Side-chain swaps in a minibinder for Cmr5

The starting design is a 90-residue helical minibinder that rests its third and fourth helices against a mostly helical face of Cmr5, a CRISPR type III-B/RAMP module-associated protein from Thomasclavelia. All structures and binding effects here are computed, so experiments might tell a different story.

Target sequence: MNKKNVNAYITTAYDALKDSSMVENNKLTDNYKAQISAFGASIIMGNVKTAIAYFCKNKDKEVIMKVIYKTLKKGSDLKKITGADLFNDVVNETYSKDDVLEAAIAIKLAMNLFEDVEQNRVDE

Starting binder: SSVRRRLKRFIRRQRNSDSRDLTRDFLNDFSRLLDDLEDEDLDEDDAELVAILRQAIRIFKSEIEELKGGDPEEVERVARRFIEKLLRWL

Backbone model:
């Protein structure tokens, strides 16, 4: 993990989160902190393509893939992108495993700028 | 960071271990190390590192559970592969 790259993504990650269904009224709408860390672990334990495909299979998790893609591709419109767009750009090597992982970490750090769901004090 | 370096050192020692039950010993010792790290005042980057490792352990445990009652040598191969994945990432 390159901390300089993570820091470069944080502002874009914050904006992507704020524009997504993951955040409403400046609050996280679900336990996304644990899910983004699980995605990072899935990349490490398997491979980035499989991890993306697994998350795209579940509509509740696909939003995480869309936010990652918007973090990586500055200027993209969250309403027009899908999890398949991230998958395709990884397959065509536009983004590497490290790019995806660093964006995911930036998103997790940016989540700390929003209020948690009040009962959500578990794994961060 | 010192946390990343401490984790690397620990995992390298486990890779070189002659443990008769590598999976059990690794899981116990690694979980203890993560508990100790979480008791320290970690910055957010190091805390996320520990959180990712906790999730990686859950995936590993799930893989081992699928092998329950199976070949002990396959269980050891999965455990050694997990150690290598961690070292490569860290």

Binder helix 3 makes most of the contacts. At its polar end, E44 hydrogen-bonds to target N112, D45 forms a salt bridge with target K3, and E48 pairs with target K108 while hydrogen-bonding to S37. Further along, binder I52, Q55, A56 and I59 cover target S37, A38, A41, S42, M45 and I105. From helix 4, F82 and K85 meet target M45, and W89 lies against target I44 and L101.

Each candidate makes one or more swaps in the template, meaning the best design so far, and is compared with it.

1. Is this binder improved by E48→Q? Prediction: It appears not; binding worsens. Binder E48, on helix 3, holds target S37 and K108. Glutamine has nearly the same shape and can still hydrogen-bond, but it cannot form a salt bridge. It may give up that attraction without offering anything in return, though the candidate has no reliable placement in which to check. The template keeps E48.

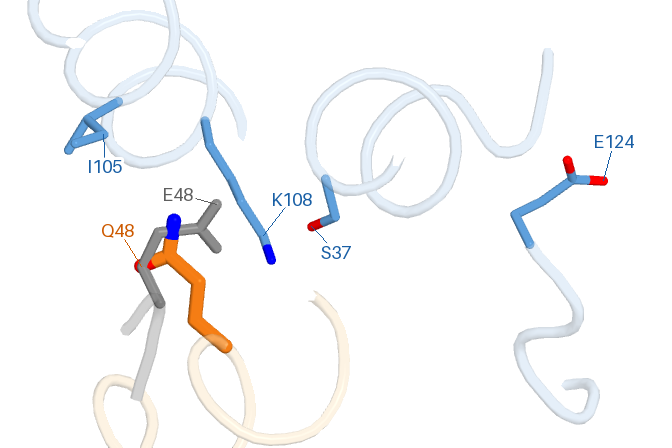
E48→Q beside target S37, I105 and K108, with the old side chain gray, the new one orange and target residues blue. Each close-up shows one of several predicted models, with close polar atoms joined by dashes; the text goes by what most predictions agree on, which may be fewer bonds.

2. What verdict would you give E48→R for binding the target? Prediction: Unfavourable; binding goes down. Arginine puts a long, positive side chain where glutamate paired with target K108. Repulsion is a reasonable guess, but it remains a guess because the model cannot settle on how this binder sits. The swap is dropped.

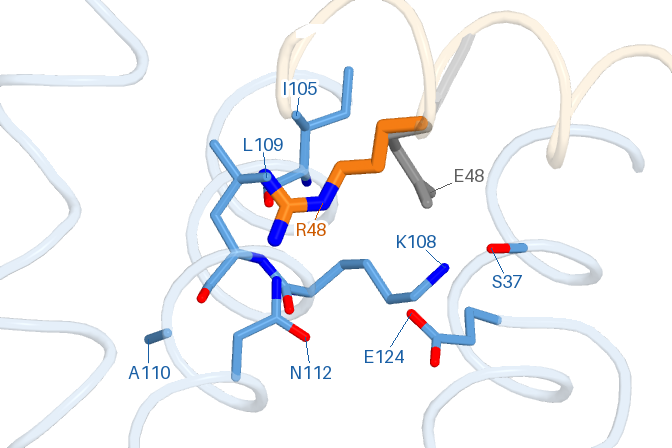
E48→R laid onto the earlier design's pose, near target S37, K108, L109 and N112.

3. What do E44→K, E48→K and F82→P together do to affinity? Prediction: They reduce it. The lysines replace the binder's partners for target N112 and K108, making this end of helix 3 more positive. Proline removes a ring from beside target M45 and tends to disrupt a helix. Any of these could hurt, and with the docking uncertain, none can be singled out. The template stands.

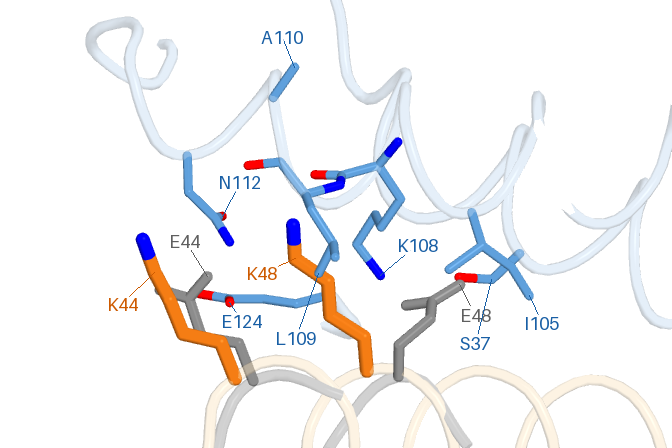
E48→K and E44→K laid onto the earlier design's pose, near target S37, K108, L109 and N112.

4. Does A51→G improve the binder? Prediction: It appears not; binding weakens. Binder A51 only grazes target S37 and K108, so there is little contact to lose, and the candidate yields no dependable geometry. Glycine's flexibility may destabilize the middle of helix 3. Alanine stays.

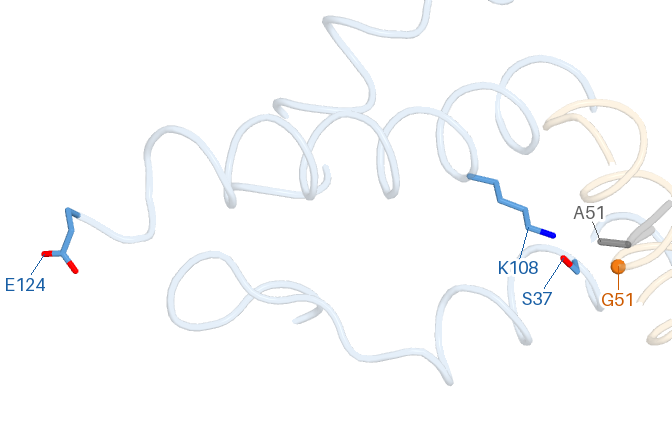
A51→G near target S37 and K108.

5. What is the verdict on E48→V? Prediction: Strongly favourable; binding goes up a great deal. The hydrogen bond to target S37 and the salt bridge disappear, and valine nestles against target K108 and L109. Lysine has a long hydrocarbon stem, which can form a greasy surface with a neighbouring leucine. A compact nonpolar group seems to suit that surface better than glutamate, glutamine, arginine or lysine, so the salt bridge was evidently dispensable. V48 enters the template.

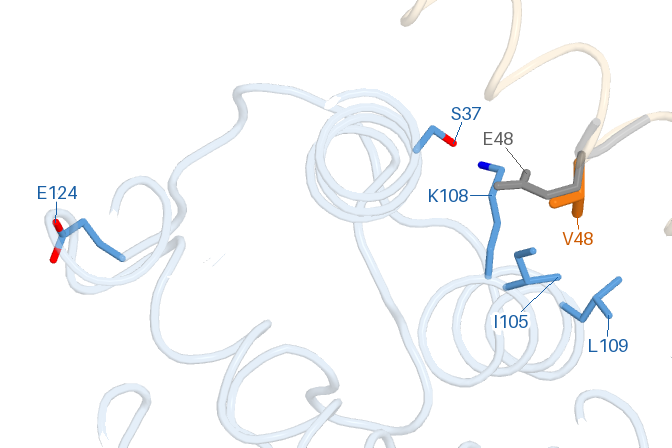
E48→V among target S37, I105, K108 and L109.

6. What happens to affinity with A51→S, I59→H and K85→A? Prediction: It falls sharply. Serine makes a lightly contacting binder position polar. Histidine replaces an isoleucine lying against target A41, S42 and M45, and alanine removes the lysine that touches M45 and hydrogen-bonds to its backbone. Disturbing the cover around M45 is a plausible cause, but the swaps come together and the model finds no convincing arrangement. None is kept.

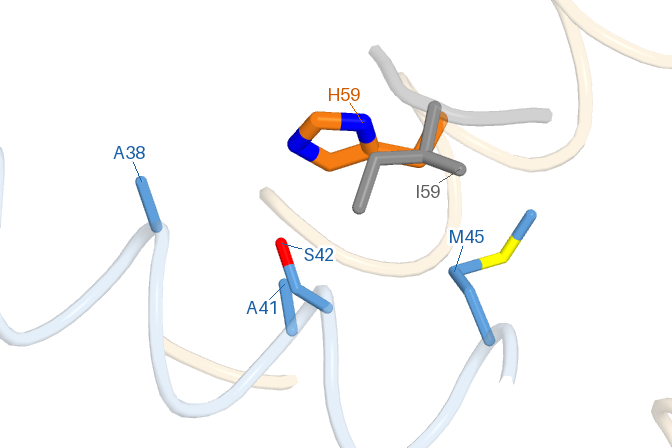
I59→H beside target A38, A41, S42 and M45.

7. Is the binder improved by E44→F? Prediction: It appears not; binding gets much worse. In the template, binder E44 rests against target N112, whereas phenylalanine only skims L109 and N112. A large ring may be left with little to bury itself against at this end of helix 3, although that modest change in contacts does not explain so large a loss. E44 remains.

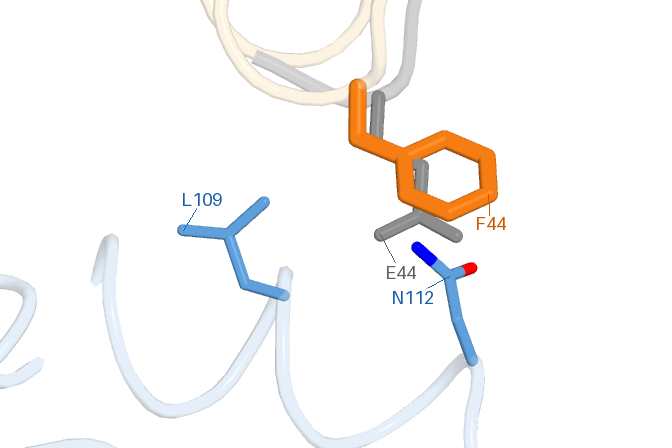
E44→F near target L109 and N112.

8. How would you judge D45→Y for binding? Prediction: Favourable; binding goes up. Binder D45 offers only a salt bridge to target K3. Tyrosine spreads across target M1, K3, V6 and L109 and hydrogen-bonds to N7. Unlike its neighbour at 44, this position apparently gives a ring enough nonpolar surface to repay the lost charge pair. Y45 joins V48 in the template.

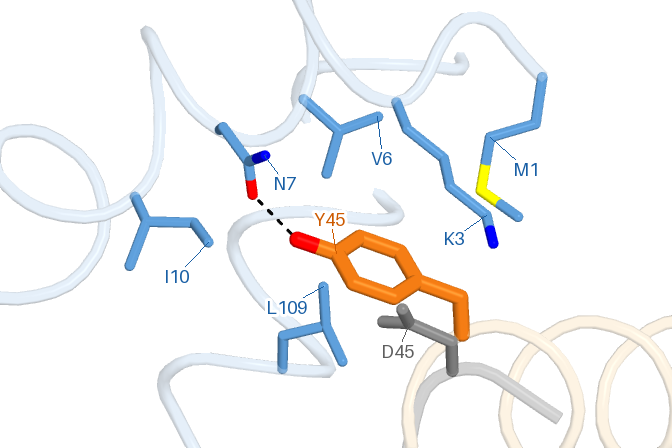
D45→Y among target M1, K3, V6, N7 and L109.

9. What does D43→S do to affinity? Prediction: It leaves it about the same. Binder D43 sits in the loop before helix 3 and just brushes target K3, while serine makes no lasting contact. Such a glancing encounter probably contributes little, even between opposite charges. The template keeps D43.

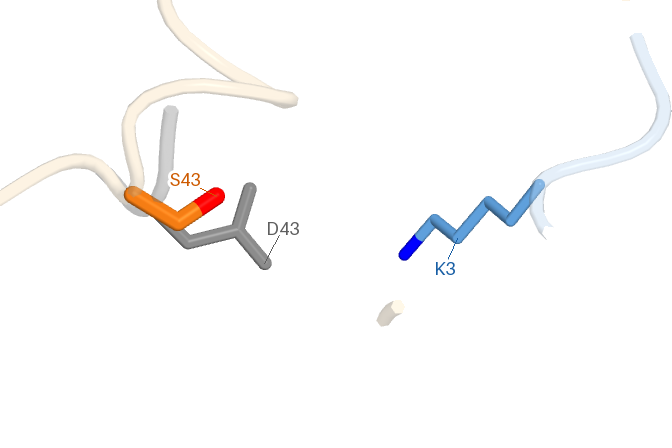
D43→S near target K3.

10. Does Q55→E make a better binder? Prediction: It appears not; little changes. At this helix 3 position, glutamine and glutamate both lie against target S37 and A38. Their shapes are similar, and neither target residue has a charge to attract or repel the new one. Q55 stays.

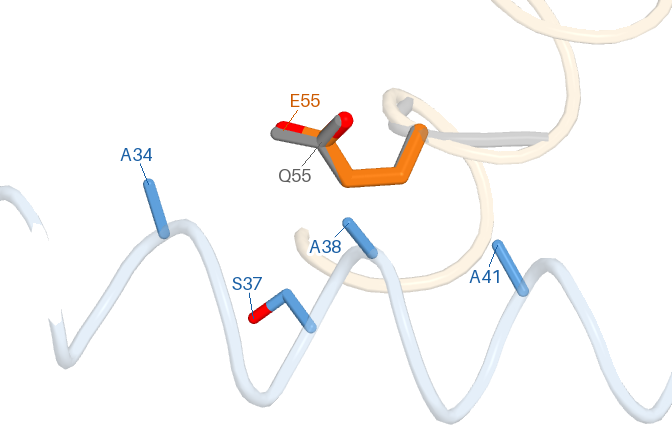
Q55→E beside target A34, S37, A38 and A41.

11. What verdict would you give E44→D, Q55→A and R81→D together? Prediction: Neutral; binding is about flat. Binder E44 now only grazes target L109, and aspartate lightly reaches L109 and N112. A55 keeps target S37 but loses A38, and binder I52 also lets go of S37. Position 81, on helix 4, stays clear of the target with either charge. These contacts look expendable, though opposing effects could be cancelling. The template is unchanged.

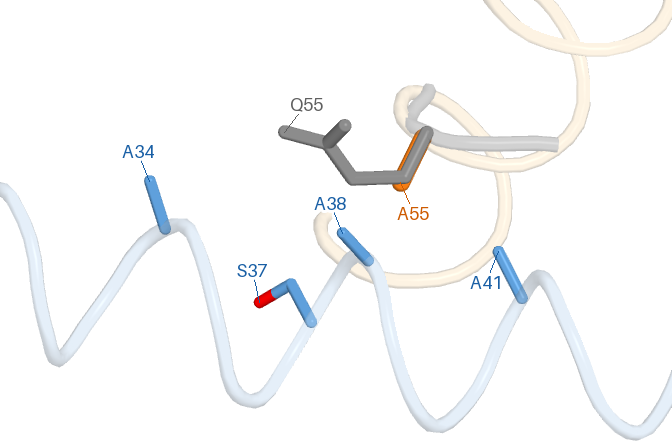
Q55→A beside target A34, S37, A38 and A41.

12. What does A51→D do to affinity for the target? Prediction: It leaves it roughly where it was. Where binder A51 makes only faint contact with target S37 and K108, aspartate presses against K108 and forms a salt bridge. The gain may be offset by the cost of stripping water from the charges, or by aspartate's weaker preference for helices, which would fit the glycine result. The swap is not adopted.

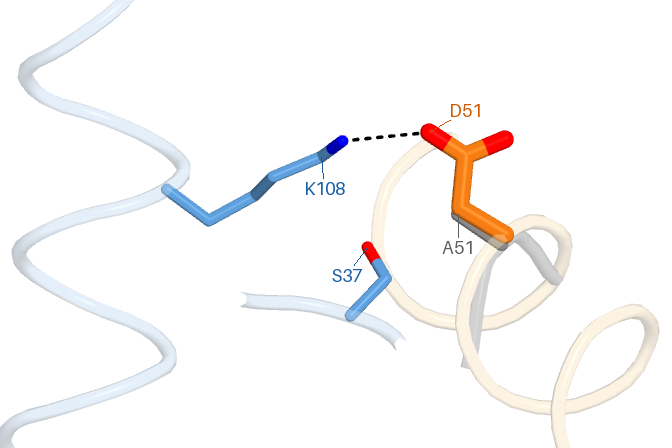
A51→D near target S37 and K108.

13. Is this binder improved by Y45→F, R77→A and W89→F? Prediction: It appears so; binding strengthens. F45 keeps target M1, K3 and V6 but loses L109 and the hydrogen bond to N7. On helix 4, F89 retains tryptophan's contacts with target I44 and L101 and adds M1, while position 77 has no stable contact before or after. Elsewhere, binder R4 gains a hydrogen bond to the backbone of target M1, and binder V48 loses touch with target I105. A closer fit around M1 may be the reason, but no single swap can take the credit. All three enter the template.

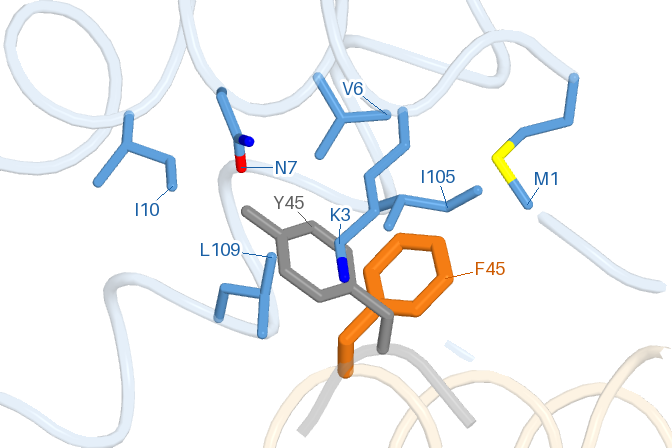
Y45→F with target M1, K3, V6, N7 and L109.

14. What is the verdict on A56→L? Prediction: Strongly unfavourable; binding drops a long way. Binder A56, on helix 3, touches target M45, and leucine reaches A41 and I44 as well. The extra contact looks attractive, but the larger side chain probably crowds a place where the helices already approach closely. A56 is retained.

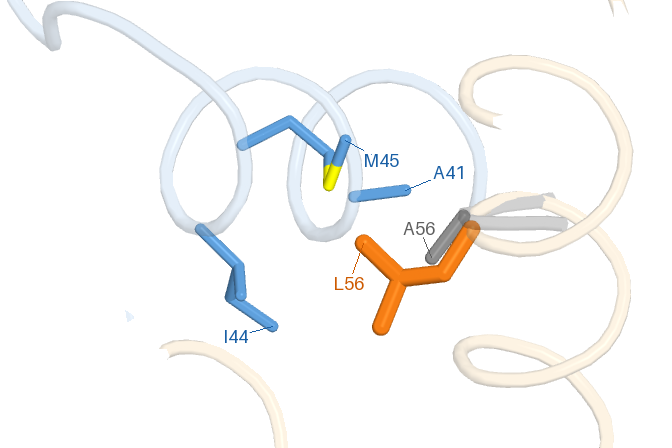
A56→L against target A41, I44 and M45.

15. What do V48→I, L49→F and A56→L do to affinity? Prediction: They reduce it greatly. All three enlarge helix 3 side chains, which in the template meet target K108 and L109, M1, and M45 respectively. The new contacts are unknown because the model cannot place this candidate with confidence. A56→L is very damaging alone and could account for the loss, leaving the other two swaps unjudged. The set is dropped.

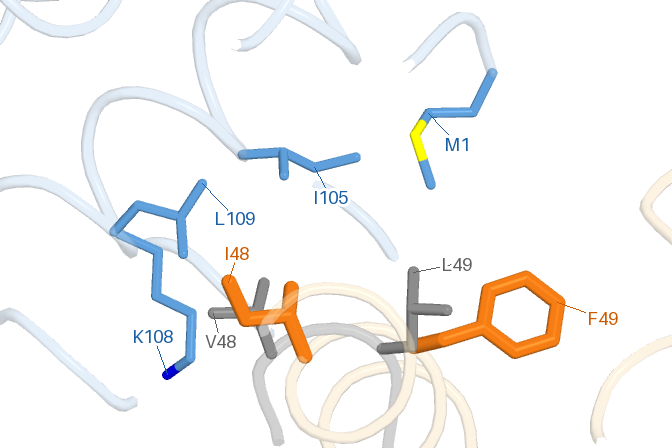
V48→I and L49→F near target M1, I105, K108 and L109.

16. Do I52→T, R58→K and R88→M improve the binder? Prediction: It appears not; binding worsens. Binder I52 sits firmly against target S37, A41 and I105, whereas the smaller, more polar threonine only skims these along with G40 and I44. Position 58 stays off the target, and position 88 brushes target M1 with either side chain. Looser packing at 52 is the likeliest cause, though it is not tested alone. The template stays.

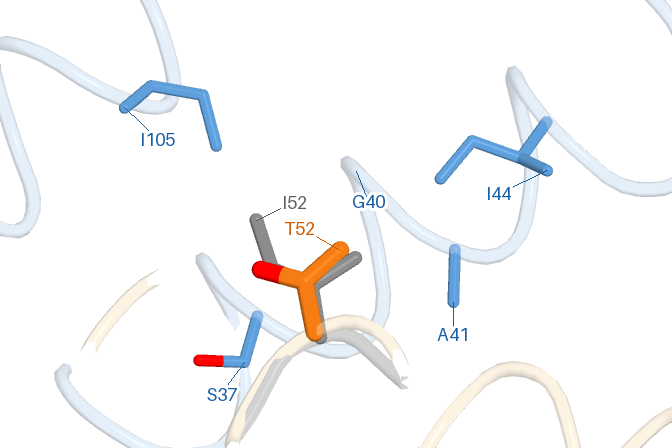
I52→T among target S37, G40, A41, I44 and I105.

The best design overall is candidate 13, which differs from the start by D45→F, E48→V, R77→A and W89→F. It is predicted to bind far better than the starting design, and its interface is modelled with confidence.

Final binder: SSVRRRLKRFIRRQRNSDSRDLTRDFLNDFSRLLDDLEDEDLDEFDAVLVAILRQAIRIFKSEIEELKGGDPEEVEAVARRFIEKLLRFL

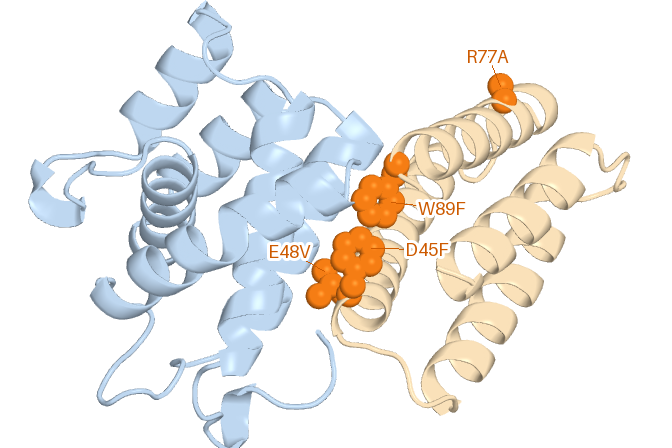
The whole final complex, with the target pale blue, the binder pale orange and the side chains that differ from the start as orange spheres.

For this target, the predictions favour a closely fitted, largely nonpolar face on binder helices 3 and 4. The clearest preferences are a compact hydrophobic residue at 48, against target K108 and L109, and an aromatic ring at 45, over target M1, K3 and V6. Each does better than the salt bridge it replaces. Position 56 is best kept small beside target M45.

The favoured design also has isoleucine at 52 against target A41 and I105, surrounds target M45 with binder I59, F82 and K85, and meets target M1 with binder R4, L49 and F89. These choices have less direct support, since they are changed only in groups or not at all. Binder positions 43 and 55 look tolerant, and a salt bridge from 51 brings no predicted gain. The predictions argue against long polar or positive side chains at 48, glycine at 51, a bulky ring at 44 and extra bulk at 56.